# Side-chain swaps in a minibinder for protocatechuate 3,4-dioxygenase

Our target was the alpha subunit of protocatechuate 3,4-dioxygenase from Planotetraspora.

Target sequence: MTTPSQTVGPFFGYALPYAQGGELVPEDHPGAITVTGRVLDGEGEPVPDALLELWLGETGTRGALDRRGPGVSGFGRCPTAPDGSYRFRTARPATPYLALLVFARGLLKPVATRIYLEDAPDPLLDSLEPALRATLIARAETADAYVFDVRLQGEEETAFLEF

Starting minibinder: QDLDLDSFGYVEFEDNDPDSDTFLFVDVFRLDDDGDDDEDDEDAELYVFVRTYDADTGELTIKAYIMTLKEARKFVKENNLEPVELQ

Folding the sequences together gives this model.
Amino acid sequence: MTTPSQTVGPFFGYALPYAQGGELVPEDHPGAITVTGRVLDGEGEPVPDALLELWLGETGTRGALDRRGPGVSGFGRCPTAPDGSYRFRTARPATPYLALLVFARGLLKPVATRIYLEDAPDPLLDSLEPALRATLIARAETADAYVFDVRLQGEEETAFLEF
Amino acid sequence: QDLDLDSFGYVEFEDNDPDSDTFLFVDVFRLDDDGDDDEDDEDAELYVFVRTYDADTGELTIKAYIMTLKEARKFVKENNLEPVELQ
Repeated sequence: MTTPSQTVGPFFGYALPYAQGGELVPEDHPGAITVTGRVLDGEGEPVPDALLELWLGETGTRGALDRRGPGVSGFGRCPTAPDGSYRFRTARPATPYLALLVFARGLLKPVATRIYLEDAPDPLLDSLEPALRATLIARAETADAYVFDVRLQGEEETAFLEF
Repeated sequence: QDLDLDSFGYVEFEDNDPDSDTFLFVDVFRLDDDGDDDEDDEDAELYVFVRTYDADTGELTIKAYIMTLKEARKFVKENNLEPVELQ
């Protein structure tokens, strides 16, 4: 239970974000989706100084990871707002999920998870108890809008990948 | 590559191997102390976050290290990392 130093703890939420980092594609990109949600601590309270990184692959080569500026990207960053909320606009992934990293003050290292856009057969999902499986499935509000909350601790803690 | 932390307190790197299906993205931060350490000291400790992403499978892994400045310079060189600014 090591408490991070002051400079390490707050760096992620304000040092790493860049302008429009949550907008991986232009608003008019065909088939674009949004992913929104909140980052919550073990008490169910918002985590306002977290940083989320979103990773998606498109079928084929590295192009998804090597975008910078206002074009199309397979990588995005979004700090949480004071109420813990975040928002990404992205292309629909070629894989059944988006990879997500969360950096937060109370964590010794970032945590990784996946945002599944539907509940379908998948080696990771099939390996989890039903309650944990459910934490990885985004709720579709519309065909193009998904909600995914991240709970860092507690009984409804999001399933995180081991490294 | 030279680690220059003076302006921002961190540096970001990516690999530039166009033939690889695996992508490295690395952030290096200076660990803060009481402010009287020599910033050019090769034994100064840095916080290093390494992301490895496999574009074929969509798998992302992370590793975090505490490295000395000397170790971080070796790591950057050995992995052919180049500085990048996301804007």

Every structure and binding effect here was predicted by computation, and none was measured in a laboratory.

## 1. F23Y+R51E

Let's begin with two swaps on neighboring binder strands. F23 rested against the target's W55, R62 and L65. R51 formed a salt bridge with target E53 and touched W55 and L101, though it also lay near the positive R77.

The pair was predicted to weaken binding greatly, so the starting design remained the parent, the design on which the next swaps were made. No reliable complex emerged. A glutamate facing E53 would plausibly turn attraction into repulsion, but the new hydroxyl at position 23 may have contributed too.

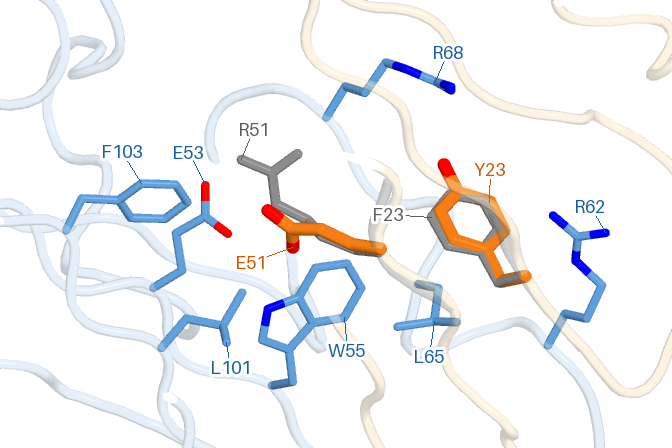
R51E+F23Y laid onto the parent's pose, with old side chains in gray, new ones in orange, and target residues, including E53, W55 and R62, in blue. Only one of the repeated predictions is pictured each time, with dashes for its possible hydrogen bonds; the discussion ignores those that don't recur across predictions.

## 2. E12D

On the binder's first strand, E12 made a salt bridge with target R77. Aspartate kept the charge on a side chain one carbon shorter.

This variant was predicted to bind worse and was dropped. Its placement was uncertain, so we can only infer that the charge needed glutamate's reach to meet R77.

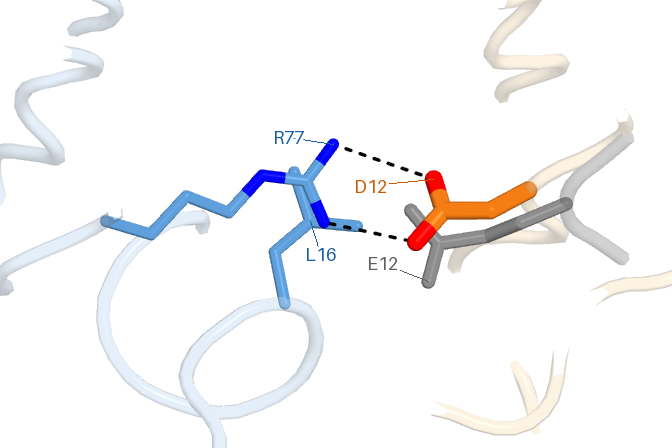
E12D beside target L16 and R77.

## 3. F29W+F49W

Next, two binder phenylalanines became tryptophans. F29, on the second strand, touched target F11, F12 and L16, while F49, on the third, met F12, F103 and P110.

The result was a large predicted loss, and the parent stayed. The model found no convincing arrangement. Perhaps this hydrophobic patch lacked room for one or both of the bigger rings.

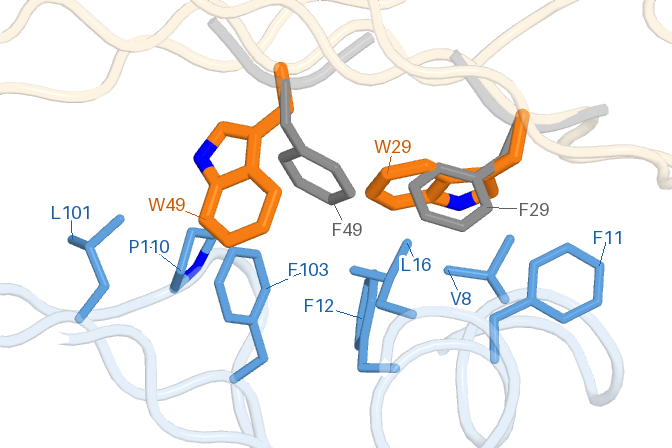
F29W+F49W laid onto the parent's pose, among target F11, F12, L16, F103 and P110.

## 4. Y47N+L60I

Binder Y47, on the third strand, leaned on target V8. L60, on the fourth, sat against target W55, A99 and L101.

By the model, this variant was less likely to bind, and neither swap was kept. There was no dependable structure to inspect. The small, polar asparagine may have left V8 uncovered, or isoleucine, which branches nearer the backbone, may have fitted leucine's place poorly.

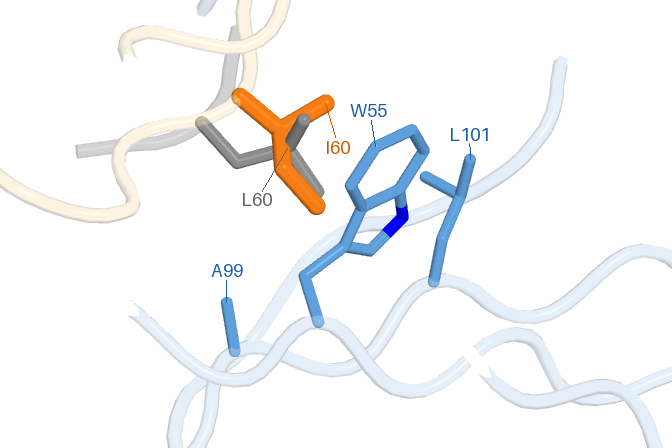
L60I with target W55, A99 and L101.

## 5. F8K+A55L

Now we move to the binder's loops. F8 had no lasting contact with the target, and A55 only grazed target E58 and T61.

Together the swaps were predicted to strengthen binding, and this variant became the parent. K8 still made no lasting contact, but L55 lay against target R62 and formed a hydrogen bond with G60, backbone to backbone. The binder also shifted, gaining contacts with target P10 and K109 while its F25 and R51 left W55. Leucine's larger nonpolar surface is a tempting explanation, although it was never tested apart from F8K.

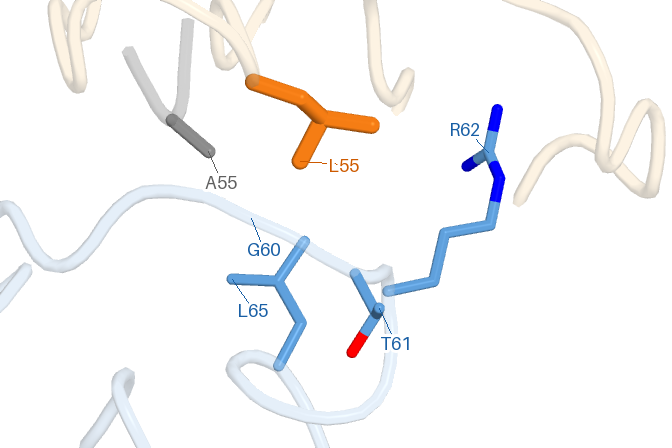
A55L near target G60, T61 and R62.

## 6. N16I+F23R

In the new parent, loop residue N16 had no regular partner on the target, and F23 touched target L65. This variant made the first hydrophobic and the second positively charged.

Predicted binding fell sharply, and both swaps were discarded. The model could not settle on a complex, leaving it open whether the isoleucine, the arginine or both were responsible.

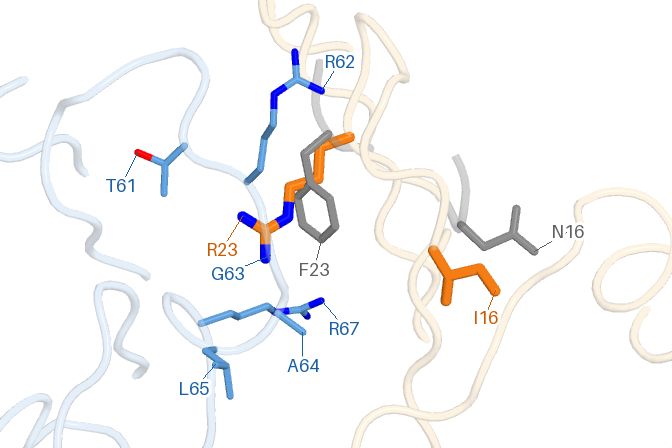
F23R+N16I alongside target T61, R62, L65 and R67.

## 7. F23R

Here F23R came alone, replacing the binder ring that lay against target L65.

It too was predicted to bind far worse and was rejected, so the arginine sufficed for a large loss. Again no trustworthy structure appeared. The likely cost was trading a hydrophobic contact for a positive charge near the target's own R62.

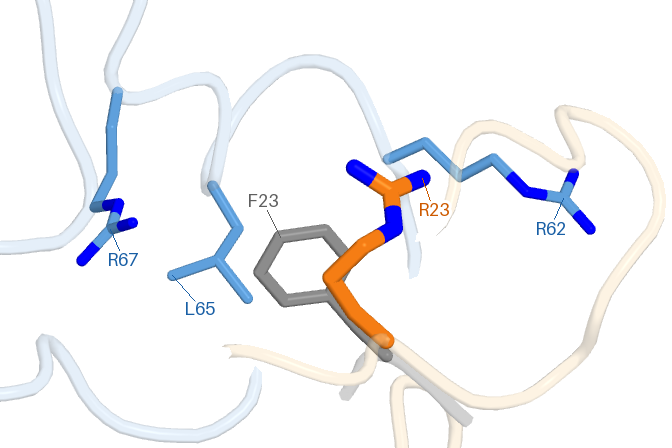
F23R with target R62, L65 and R67.

## 8. F25L

Two places along the same binder strand, F25 contacted target F75. Leucine removed the aromatic ring while staying hydrophobic.

Predicted binding was essentially unchanged, and the parent kept F25. L25 touched both F75 and W55 of the target, suggesting that an aliphatic side chain could cover this surface about as well as a ring.

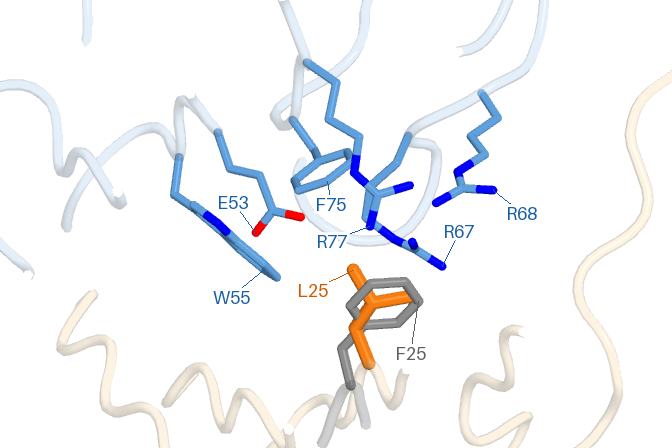
F25L among target W55, F75 and R77.

## 9. F25R

What about a charge in that position? Binder F25, the neighbor of target F75, now became arginine.

This swap was predicted to weaken binding and was set aside. R25 still reached F75 and added a hydrogen bond to the backbone of target L65. Elsewhere, binder Y47 gained contact with target V8, but binder L55 lost its bond to G60. With leucine tolerated, the position seemed to prefer nonpolar side chains, perhaps because one hydrogen bond could not repay the cost of stripping water from a charge.

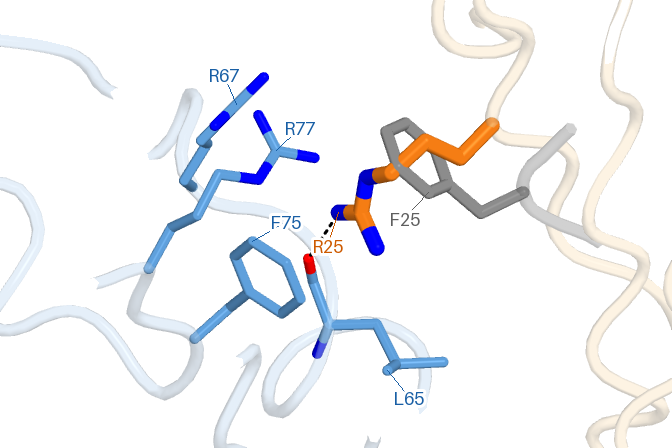
F25R next to target L65, R67, F75 and R77.

## 10. F23R+E59I

Arginine again replaced the binder's F23, which touched target L65. Its companion swap was on the fourth strand, where E59 only brushed target Y97 and R114.

The outcome was a predicted loss, though a smaller one than for F23R alone, and the parent stood. This time there was a structure to read. R23 lay along target R62 and L65 and hydrogen-bonded to the R62 backbone, but the two positive charges were close, which supported the idea of repulsion. I59 made no stable contact, so its part was unclear.

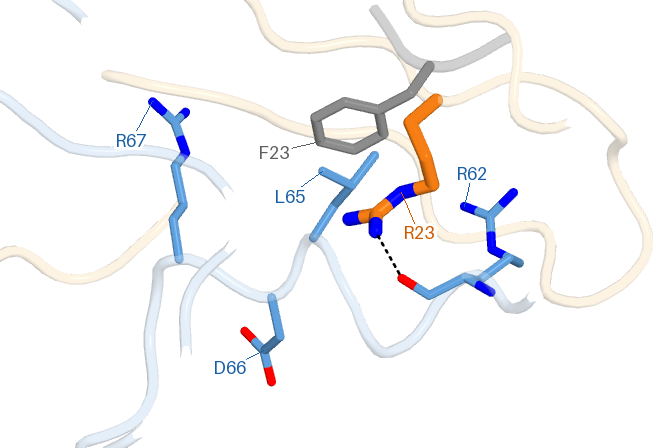
F23R beside target R62, L65, D66 and R67.

## 11. F23P+R51Q

This variant put proline at binder position 23, opposite target L65. It also neutralized binder R51, which bridged to target E53 and touched L101, with R77 nearby.

The model judged it much less likely to bind, and it went no further. With no credible complex, we have only chemistry to go on. Proline lacks the backbone NH that strands use for pairing, and glutamine cannot form a salt bridge. Either could have mattered.

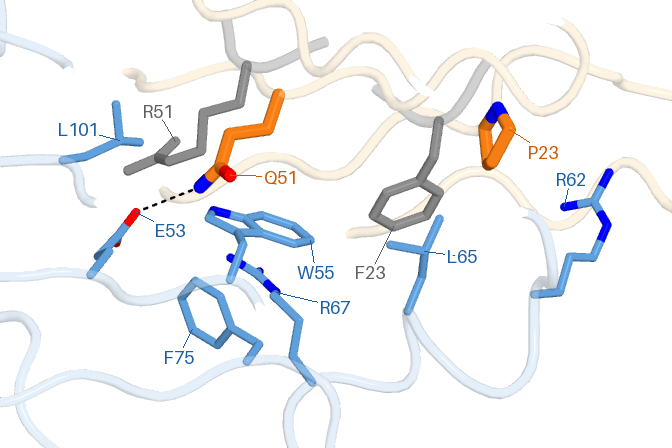
R51Q+F23P with target E53, W55, L65 and L101.

## 12. Y10V+Y53F

Two binder tyrosines changed next. Y10, on the first strand, touched target A15 and L16 and hydrogen-bonded to the A15 backbone. Y53, on the third, rested on target W55.

This brought a predicted gain, and both swaps entered the parent. V10 kept only the nonpolar contact with A15, whereas F53 spread across target W55, L56 and G57. The binder shifted, bringing its F25 and R51 back onto W55, and the backbone bond from L55 moved from target G60 to E58. Losing the hydroxyl may have let the ring at 53 settle more snugly, but the smaller residue at 10 could also have allowed the movement.

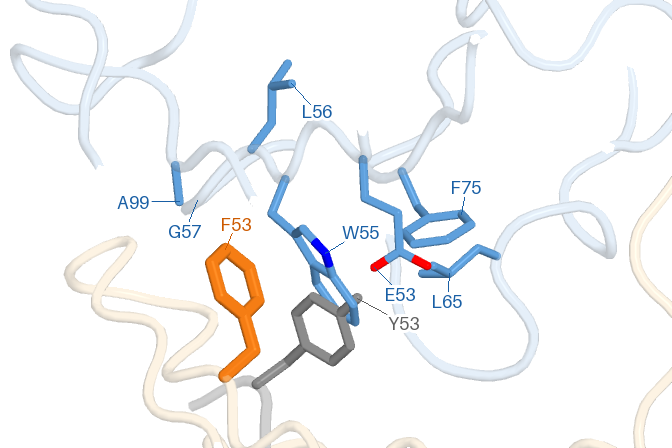
Y53F against target W55, L56 and G57.

## 13. N16I+L86I

Near the binder's C terminus, L86 lay against target Y18 and F75. It became isoleucine, as did loop residue N16, which had no consistent target contact.

The variant was predicted to bind worse and was not retained. I16 just skimmed target R62, and I86 lost both of leucine's partners. New contacts elsewhere, including a salt bridge from binder E59 to target R114, apparently did not compensate. Leucine's shape may have held the tail in place, though N16I could share the blame.

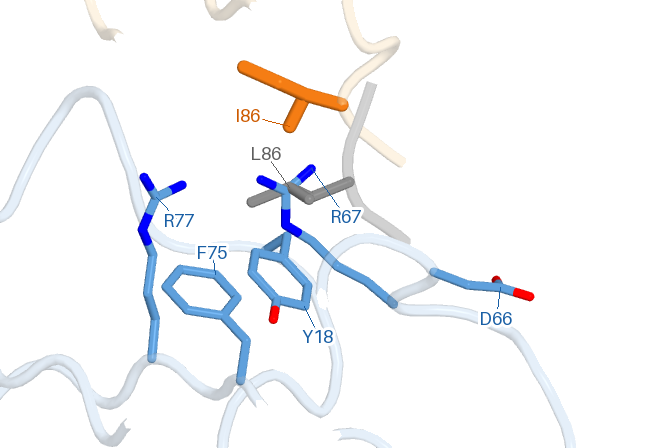
L86I with target Y18 and F75.

## 14. T57D+L60V

The backbone of binder loop residue T57 was hydrogen-bonded to target Y97. Close by, binder L60 nestled among target W55, A99 and L101.

A large predicted loss followed, leaving the parent in place. D57 lacked the Y97 bond and made only glancing contact with target T59 and R114. V60 lost leucine's partners and scarcely reached target A112, while binder F53 slipped off L56 and G57. Valine was probably too short for this site, although the new charge in the loop may also have hurt.

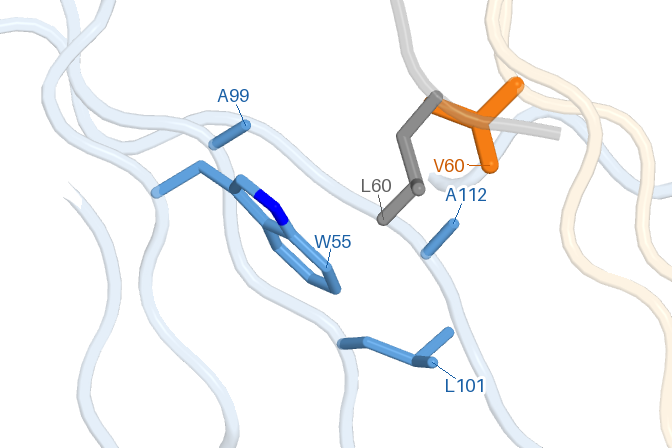
L60V amid target W55, A99, L101 and A112.

## 15. L60Y+I66L

Binder L60, with the same target neighbors W55, A99 and L101, now became tyrosine. Farther along the fourth strand, I66 had no persistent contact with the target.

These swaps were predicted to weaken binding severely, and neither was carried forward. Y60 touched W55 and L101 and hydrogen-bonded to target E53, while L66 remained uninvolved. However, the binder moved, and its R51 lost contact with W55 and L101. The bulky ring may have crowded R51 out. All the replacements at 60 were consistent with a site shaped for leucine, but each came with a second swap.

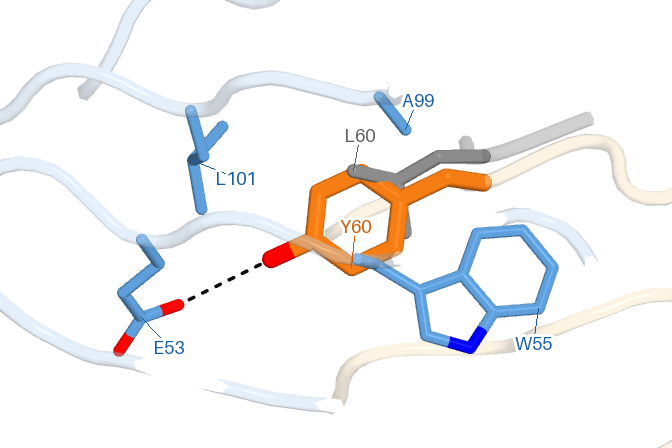
L60Y near target E53, W55, A99 and L101.

## 16. F53Y+L55M

This variant restored the hydroxyl to binder F53, which covered target W55, L56 and G57. It also put methionine in place of L55, which touched target R62 and shared a backbone hydrogen bond with E58.

Binding was predicted to be weaker, so the parent held. Y53 made hydrogen bonds to the backbone of L56 and G57, and M55 kept the R62 contact but lost the E58 bond. The hydroxyl's bonds may merely have replaced bonds to water, or flexible methionine may have supported the loop less well.

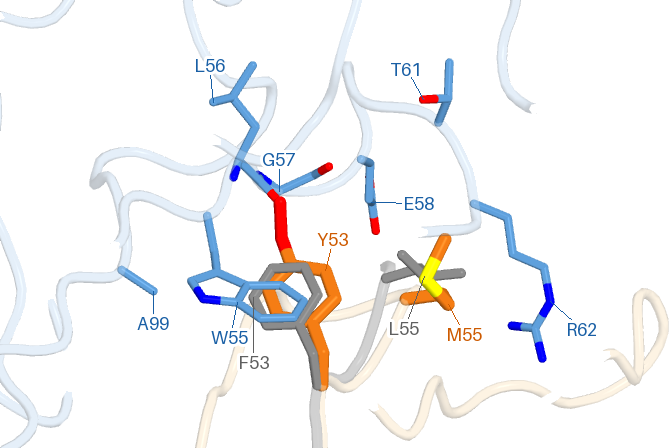
F53Y+L55M with target W55, L56, G57, E58 and R62.

## 17. F49L

On the binder's third strand, F49 by now touched target L101, F103 and P110. Leucine offered a smaller hydrophobic side chain.

This single swap was predicted to strengthen binding, and it was kept. L49 retained F103 and P110 and let go of L101. Elsewhere, binder F53 gained contact with target L65 and the backbone of binder T22 bonded to R62, while the bond from binder L55 to E58 disappeared. Less bulk may have let the sheet seat more comfortably, which would also fit the predicted loss in the variant containing F49W.

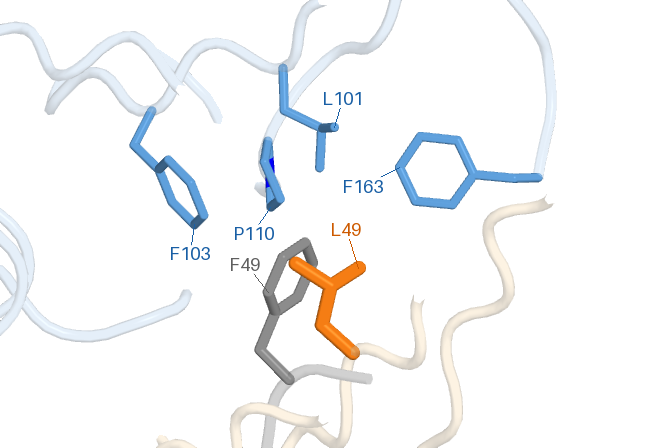
F49L beside target L101, F103, P110 and F163.

## What this target wanted from a binder

That last variant was the best overall. It carried F8K+Y10V+F49L+Y53F+A55L and was predicted to bind far better than the starting design, with a confidently modelled interface.

Final minibinder: QDLDLDSKGVVEFEDNDPDSDTFLFVDVFRLDDDGDDDEDDEDAELYVLVRTFDLDTGELTIKAYIMTLKEARKFVKENNLEPVELQ

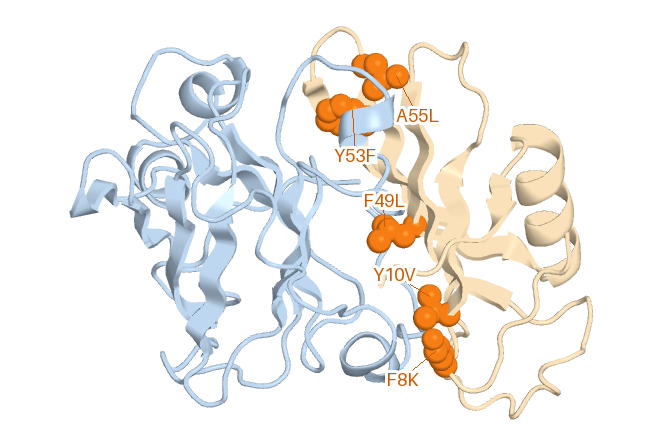
The whole final complex, with the target in pale blue, the binder in pale orange, and side chains that differ from the start as orange spheres.

So what should we take away? The predictions favored a largely hydrophobic sheet face, with binder F23, F25, F53 and L60 gathered around target W55. Position 25 accepted phenylalanine or leucine, and position 49, facing target F103 and P110, did better with leucine. Binder F29, Y47, I62 and L86 extended the nonpolar surface. L55, against target R62, and F53 each arrived in a favorable pair, so their individual credit remained uncertain.

Around that surface, the favored designs matched the target's charges. In the final complex, binder E12 and D27 paired with target R77, E14 with R68, D15 with R62, and R51 with E53. Length seemed to count as well, since position 12 preferred glutamate to aspartate.

Finally, the predictions argued against arginine at binder positions 23 and 25. Less directly, through paired swaps, they discouraged replacing R51, reshaping L60 or L86, putting proline in a strand, and using tryptophan at 29 and 49. Several losing variants gained hydrogen bonds, so what the predictions favored most was nonpolar side chains of fitting size, with the salt bridges left intact.